# Side-chain swaps in a nanobody against a HIT domain-containing protein

The surface covered by the binder consists of a largely hydrophobic β-strand, the loops at either end of it, and a neighbouring helical face that mixes small nonpolar residues with charged ones. It belongs to a HIT domain-containing protein from Actinomycetes, and the binder is a nanobody (VHH) of 125 residues.

Target sequence: MNPGHLLVIPRAHVADVGTDPVVSAAAMTRAAELAADLPAANVITSKGSAATQTVFHLHIHVVPRADGDGLPLPWTPQHNARTRTPMGDQQ

Starting nanobody: QVQLQESGGGTVQPGGSLKLSCSAAPEPGYILNRMGWFRQAPGQEREFVAGINRRGGSPYYADSVKGRFTISRDNAMNAVYLQMNSVKAEDTAVYYCAAFGFSRDSSVEILDIYWGQGTQVTVSS

The predicted pose of the binder on its target:
């Protein structure tokens, strides 16, 4: 449950957050401004298919959070998570 | 679209000072984010010099210019400035203003990079 999910994407082609640090820094600066307007958020970007990247163009996700919204993260409890599809939910 | 216009380039003696200016004219609906300066000497790649965020805080500099150059920004004028002090021969280059602009389409913000035409700075005895 992440209503108000925003993406920051460069028009110029860069494959991921590691490809061009100057572009990534600019995109992250905007993501930080967007996150500053939210009471809680995760800022996420993925590099490589093992990290669930499916479109090989830089995406920075700004994911609004609320108490009990149930979004799984690496450090949250994952009851019955091993019986679910192993793919991540976001691209 | 964002249009950038640089000014203030010229010839300066070693140890001297020069101030570069860049004015930005964003079209409605564009948000300017980071602005800054890059430079390119003949036969070299374009290199970062200094940058400043939209709110004017946290200016940052390449190691080669720290303590000598100061970046500042006037958001009311959509302008960014580079005060160059204690200039050295290795500061000779074309200086480019750069701006990162964003526009929103639905839930997606698109980042574009805009460049000025460049202004020549020559440090000569």
């Amino acid at each position: 449950m992440n209503p108000g999910h925003l993406l920051v994407i460069p028009r110029a082609h860069v494959a991921d957050v590691g490809t061009d640090p100057v572009v990534s820094a600019a995109a992250m600066t905007r993501a930080a401004e967007l996150a500053a307007d939210l009471p809680a958020a995760n800022v996420i970007t993925s590099k490589g298919s093992a990290a669930t990247q499916t479109v090989f163009h830089l995406h920075i996700h700004v994911v609004p959070r609320a108490d009990g919204d149930g979004l799984p993260l690496p450090w949250t409890p994952q009851h019955n998570a091993r019986t679910r599809t192993p793919m991540g939910d976001q691209q | 679209q964002v249009q950038l216009q640089e000014s203030g380039g010229g010839t300066v003696q070693p140890g001297g000072s020069l101030k570069l200016s860049c004015s930005a004219a964003p079209e409605p609906g564009y948000i300017l984010n980071r602005m800054g300066w890059f430079r390119q000497a003949p036969g070299q790649e374009r290199e970062f010099v200094a940058g400043i965020n939209r709110r004017g805080g946290s200016p940052y500099y390449a190691d080669s210019v720290k303590g000598r150059f100061t970046i500042s920004r006037d958001n009311a004028m959509n302008a960014v400035y580079l005060q160059m002090n204690s200039v050295k021969a290795e500061d000779t280059a074309v200086y480019y203003c750069a701006a990162f602009g964003f526009s929103r389409d639905s839930s997606v913000e698109i980042l574009d990079i805009y460049w000025g035409q460049g202004t020549q700075v020559t440090v000569s005895s």

Nanobody positions are numbered sequentially along the chain. In the starting model, its CDR3 runs beside the target strand, L6 to P10, and reaches target R11, while CDR1, CDR2 and the early part of CDR3 face the helical surface around target A26, T29, R30 and E33.

All structures and changes in binding are computed predictions, and none is confirmed by measurement. Every swap is in the nanobody, and each mutant is built on and compared with the reference, the best design up to that point.

## 1. S107G

S107 in CDR3 hydrogen-bonds to target L7, backbone to backbone. It seems that S107G, placed in the reference, is unfavorable to predicted binding, and it is not kept. Glycine retains the hydrogen bond, so the contacts do not explain the loss. Its greater flexibility may make the paired strand more costly to order.

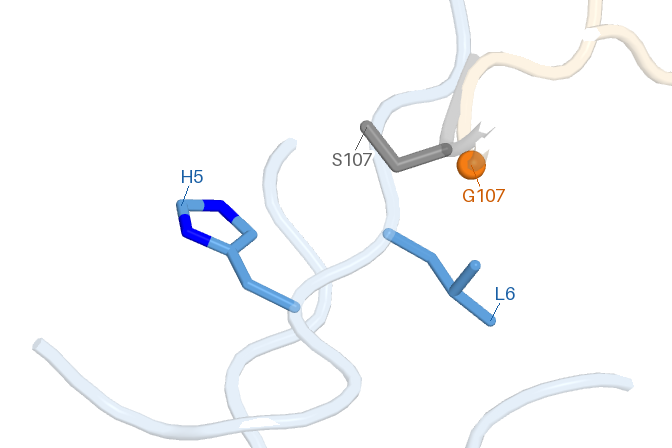
S107G is shown near target H5 and L6, with the old side chain in gray, the new one in orange and target residues in blue. Here and below, any dashes link polar atoms that lie close in one sampled model; the text counts only contacts that most of the models share.

## 2. D112E

D112 in CDR3 lies against target R11 and forms a salt bridge with it. According to the model, D112E likely diminishes binding a great deal, so aspartate stays. The mutant cannot be placed reliably on the target. Since the charge is conserved, the extra methylene is the probable cause, perhaps carrying the carboxylate past its best position.

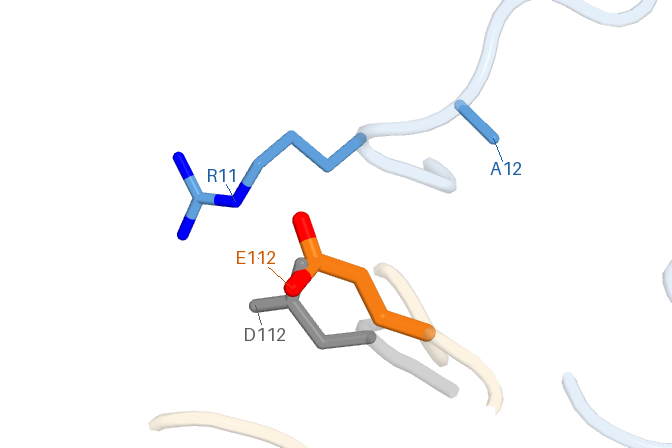
D112E, laid onto the reference pose, is shown with target R11 and A12.

## 3. R104L/S107M

In CDR3, R104 rests on target L6 and lies near the like charge of target R30, while S107 pairs with the backbone of target L7. The predicted verdict on R104L/S107M is a large loss, and both swaps are dropped. No dependable pose emerges. Any relief of charge repulsion appears to be outweighed, possibly by the cost of two new hydrophobic groups in a polar stretch of loop, but the effects of the swaps cannot be separated.

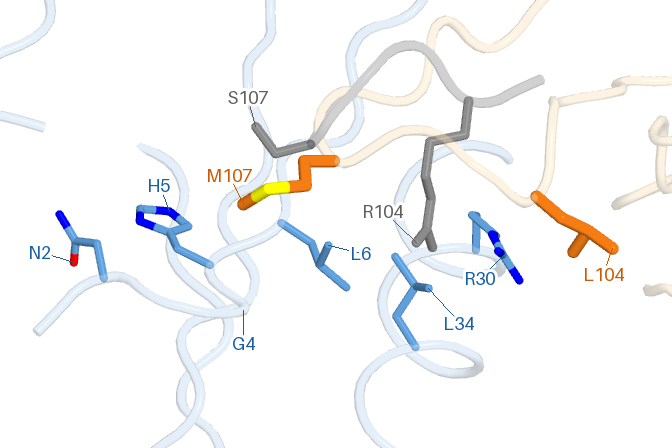
R104L/S107M is shown with target residues including H5, L6, R30 and L34.

## 4. R54N

R54 in CDR2 forms a salt bridge with target E33 and also sits close to target R30. R54N appears inconsequential for predicted binding, and the reference is unchanged. Asparagine makes no persistent contact with the target. The swap removes an attraction and a repulsion together, and the two may roughly cancel.

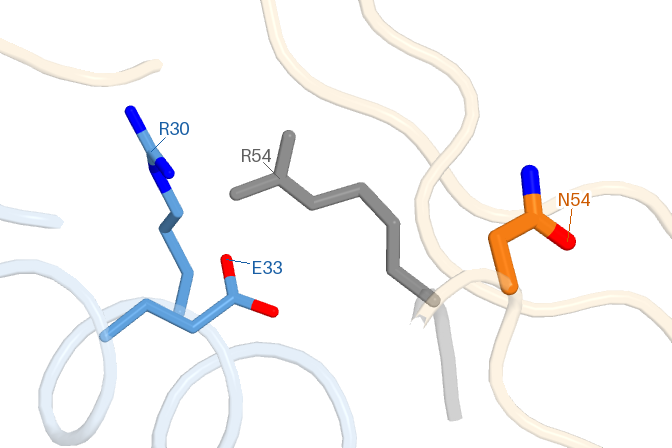
R54N is shown with target R30 and E33.

## 5. F102Y

F102 in CDR3 bridges strand and helix, touching target V8 and R30. The model suggests that F102Y weakens binding, and it is set aside. The bound position of the mutant is uncertain. Tyrosine keeps the ring but adds a hydroxyl, which may find neither room nor a hydrogen-bond partner here.

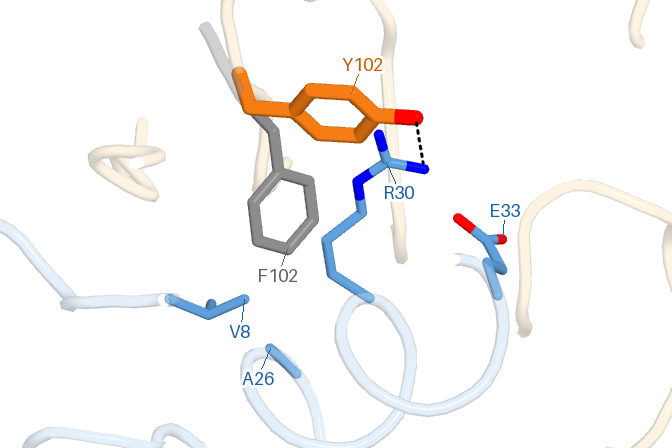
F102Y is shown with target V8, A26, R30 and E33.

## 6. I113Y

I113 in CDR3 only grazes target V23. For I113Y the computed verdict is a loss, so isoleucine is retained. The model settles on no clear complex. So slight an original contact explains little, though a large ring in place of a β-branched side chain could disturb the adjoining loop.

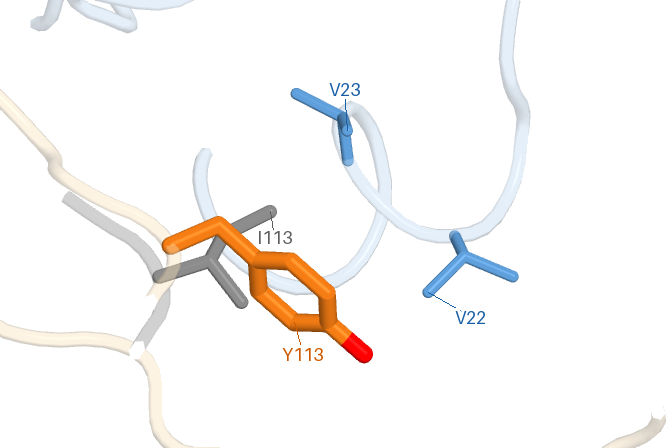
I113Y is shown with target V22 and V23.

## 7. F102L

This mutant puts an aliphatic side chain in place of the CDR3 ring that touches target V8 and R30. F102L seems highly unfavorable to predicted binding and is discarded. No trustworthy pose is found. Hydrophobicity alone is apparently insufficient, and together with tyrosine this suggests a need for a flat, nonpolar ring that can lie along the target arginine.

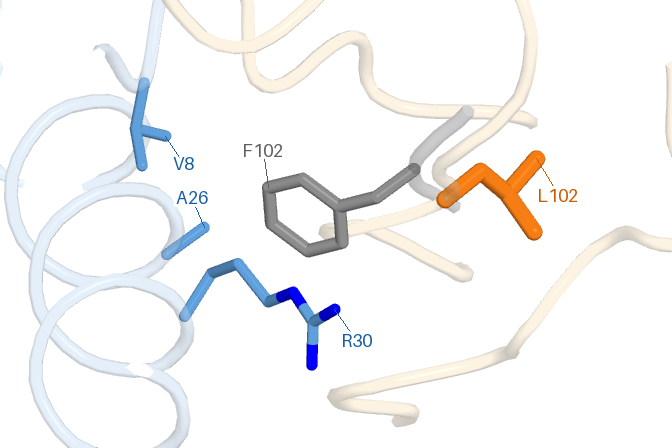
F102L, laid onto the reference pose, is shown with target V8, A26 and R30.

## 8. F100G

F100, early in CDR3, sits against target A26. From what the model says, F100G likely enhances binding, and this mutant becomes the reference. Glycine has no lasting target contact, but framework F38 now meets target V22, and N53 in CDR2 meets target T29. Removing the ring may let the nanobody settle differently against the helix, with these contacts making up for the one lost.

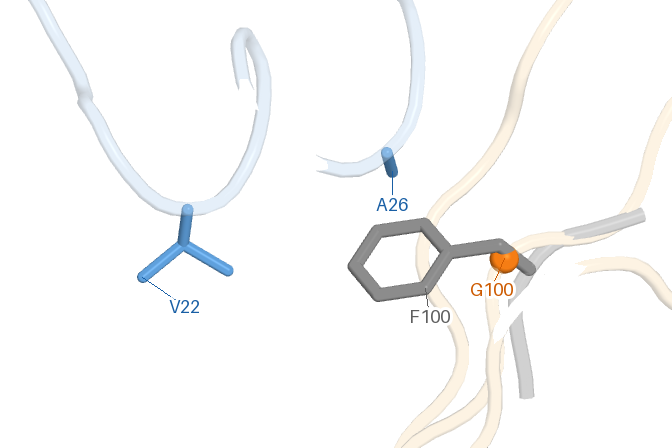
F100G is shown with target V22 and A26.

## 9. L111Q

L111 in CDR3 makes backbone hydrogen bonds with target I9 and R11, and its side chain touches target A26 and A27. The predicted verdict on L111Q is a heavy loss, and leucine stays. The mutant has no reliable binding mode. Glutamine could offer the same backbone groups, so the likely difficulty is its polar amide among nonpolar neighbours.

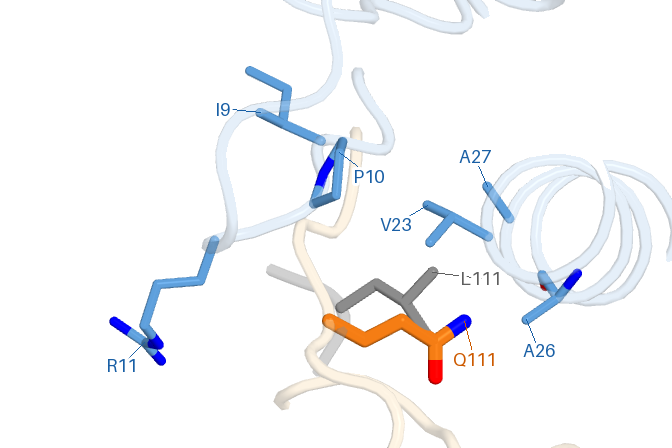
L111Q, laid onto the reference pose, is shown with target I9, P10, R11, V23, A26 and A27.

## 10. I110Y

I110 in CDR3 leans on target R11. Placed in the reference, I110Y seems very unfavorable to predicted binding and is not adopted. Its pose remains unresolved. Although aromatic rings often stack on arginine, a compact, β-branched residue may better preserve the extended backbone between E109 and L111, both of which hydrogen-bond to the target.

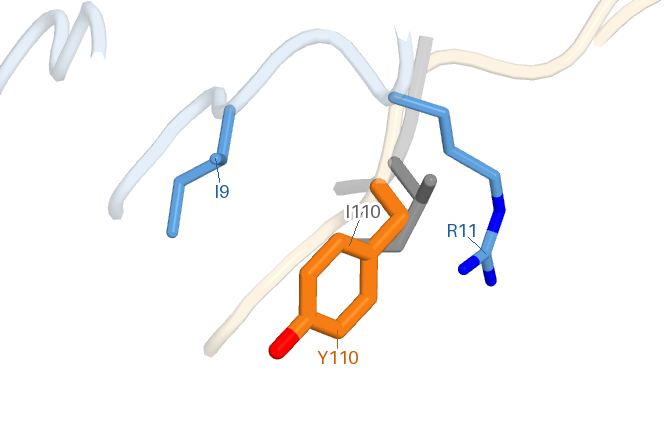
I110Y is shown with target I9 and R11.

## 11. L111K

Here lysine replaces the CDR3 leucine that pairs with target I9 and R11 and touches target A26 and A27. The model indicates that L111K greatly diminishes binding, so the reference stands. No convincing complex is obtained. As with glutamine, a polar group probably pays to shed water in a nonpolar site, and the positive charge near target R11 may add to the cost.

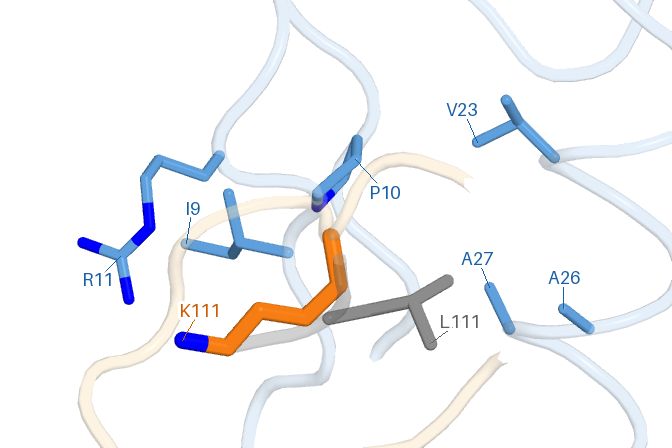
L111K, laid onto the reference pose, is shown with target I9, P10, R11, V23, A26 and A27.

## 12. F102R

In the current reference, F102 of CDR3 lies against target R30. The computed verdict on F102R is a large loss, and it is rejected. The model cannot position the mutant with confidence. Arginine would set one positive charge beside another and, like tyrosine and leucine, it lacks the plain phenyl ring that this site seems to prefer.

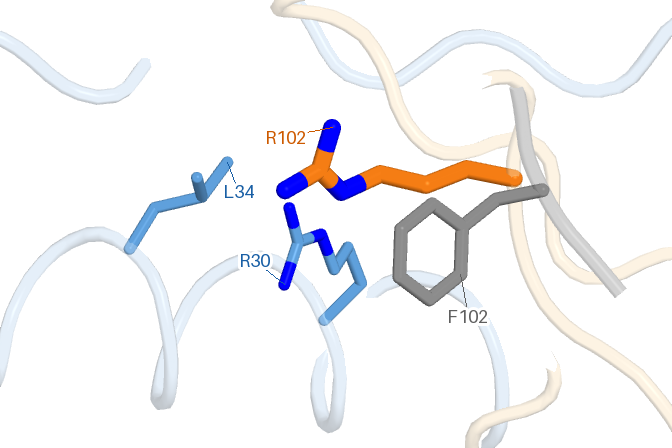
F102R, laid onto the reference pose, is shown with target R30 and L34.

## 13. N33V/G100F

N33 in CDR1 now touches target T29 and R30, while G100 in CDR3 has no regular contact. It seems that N33V/G100F is favorable to predicted binding, and it becomes the reference. V33 keeps the same partners, and the restored F100 covers target V22 and A26. Nanobody I31 gains contact with target R30, and F102 with target A26. In CDR2, N53 leaves target T29, and R55 loses its contact with target E33 and its salt bridge to target D37.

This mutant differs from the starting design only by N33V and outranks a design that already beat the start, so valine is beneficial in that original background. It probably suits the methyl group of target T29 and the aliphatic stem of target R30. Whether phenylalanine or glycine is better alongside V33 remains untested.

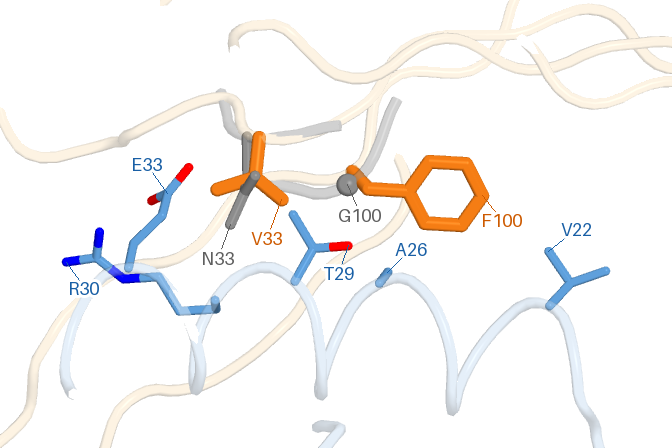
N33V/G100F is shown with target V22, A26, T29, R30 and E33.

## 14. L111Q

In the new reference, L111 of CDR3 still pairs with target I9 and R11, and it touches target P10 and A26. From what the model says, L111Q likely weakens binding severely, and it is left out. Again there is no credible pose. The repeat in a different background supports the inference that this site disfavors polar side chains.

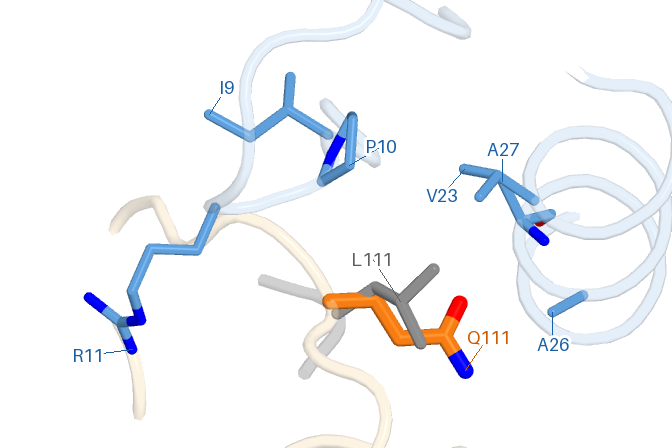
L111Q, laid onto the reference pose, is shown with target I9, P10, R11, V23, A26 and A27.

## 15. R34V

R34 in CDR1 contacts target A26 and T29, without forming a salt bridge. The predicted verdict on R34V is a gain, and the mutant is carried forward as the reference. V34 keeps both contacts and its neighbour V33 now also reaches target E33, while nanobody F102 and L111 lose contact with target A26. A short hydrophobic side chain plausibly covers this uncharged patch without the cost of confining a long, charged one.

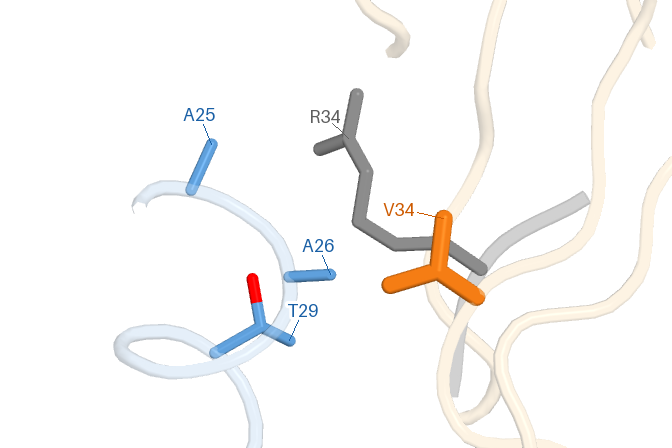
R34V is shown with target A25, A26 and T29.

## 16. I113F

I113 of CDR3 still makes only marginal contact with target V23. I113F appears strongly unfavorable to predicted binding and is not kept. The ring finds no stable partner on the target. Nanobody R54 gains packing against target E33 and F100 against target V23, while I31 loses target R30. These shifts hardly explain so large a loss, but both aromatic swaps here fare poorly, which suggests an indirect effect on the shape of CDR3.

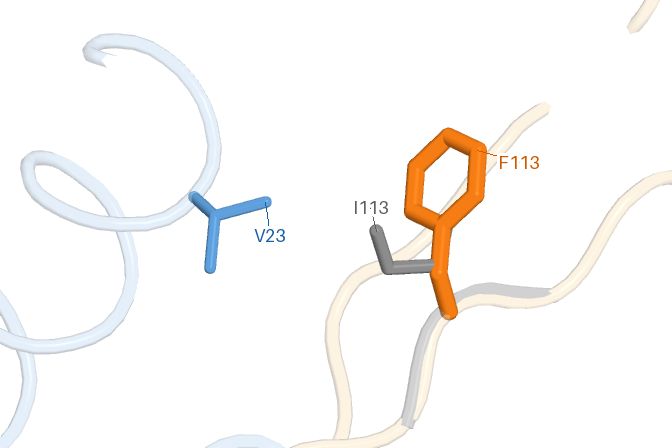
I113F is shown with target V23.

## 17. I110Y/L111Q

In CDR3, I110 rests on target R11, while L111 touches target P10 and pairs with the backbone of target I9 and R11. The model predicts that I110Y/L111Q sharply diminishes binding, so the reference is retained. No well-defined pose results. Each swap alone gives a large predicted loss in earlier backgrounds, and there is no sign that either compensates for the other.

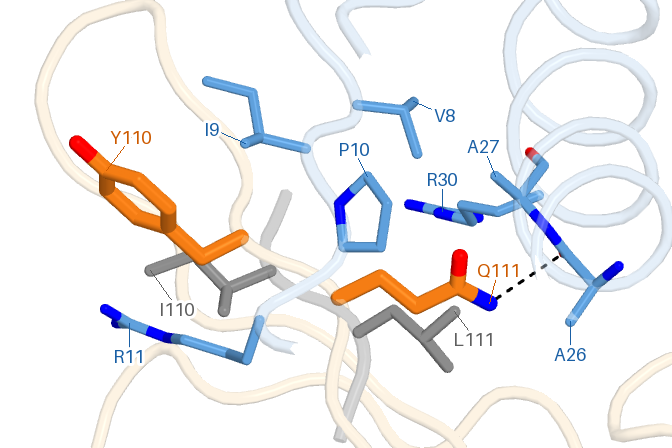
I110Y/L111Q is shown with target residues including I9, P10, R11, A26 and A27.

## The resulting design and the preferences of the target

The best design is mutant 15, which differs from the start by N33V/R34V, position 100 having returned to phenylalanine. It is predicted to bind far better than the starting nanobody, and its interface is modelled with confidence.

Final nanobody: QVQLQESGGGTVQPGGSLKLSCSAAPEPGYILVVMGWFRQAPGQEREFVAGINRRGGSPYYADSVKGRFTISRDNAMNAVYLQMNSVKAEDTAVYYCAAFGFSRDSSVEILDIYWGQGTQVTVSS

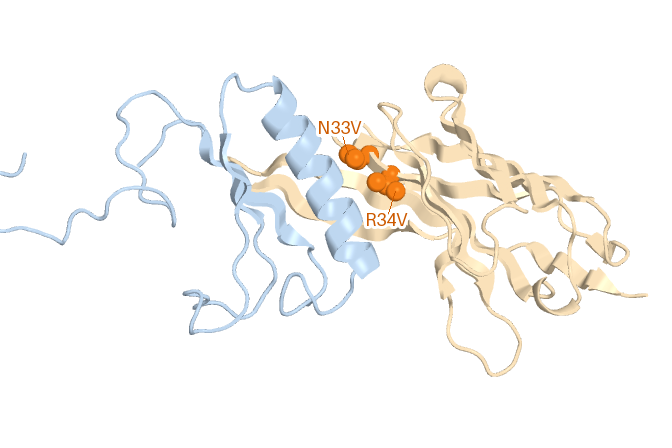
The whole final complex is shown with the target in pale blue, the nanobody in pale orange and the side chains that differ from the start as orange spheres.

The predictions favor a CDR3 that pairs with the target strand, using the backbone of S107, E109 and L111 to bind target L7, I9 and R11. Along this segment they prefer serine to glycine at 107, compact isoleucine at 110, nonpolar leucine at 111 and the short acid D112 against target R11. Nanobody V108 packs against the strand and E109 forms a salt bridge with target R30, though neither is tested by a swap.

On the helical face, the predictions favor small hydrophobic residues at nanobody positions 33 and 34, over target A26, T29 and R30, and phenylalanine at 102, between target V8, A27 and R30. Nanobody F100, F38 and F48 cover target V22, although the ring at 100 is dispensable in the starting background. The salt bridge from R54 to target E33 appears to add little overall.

The changes to avoid, on these predictions, are polar or charged residues at 111, tyrosine at 110, aromatic rings at 113, a longer acid at 112, the R104L/S107M pair, and tyrosine, leucine or arginine at 102. The modelled target favors a binder that preserves the close fit along its strand and meets its helix with compact, nonpolar side chains from CDR1.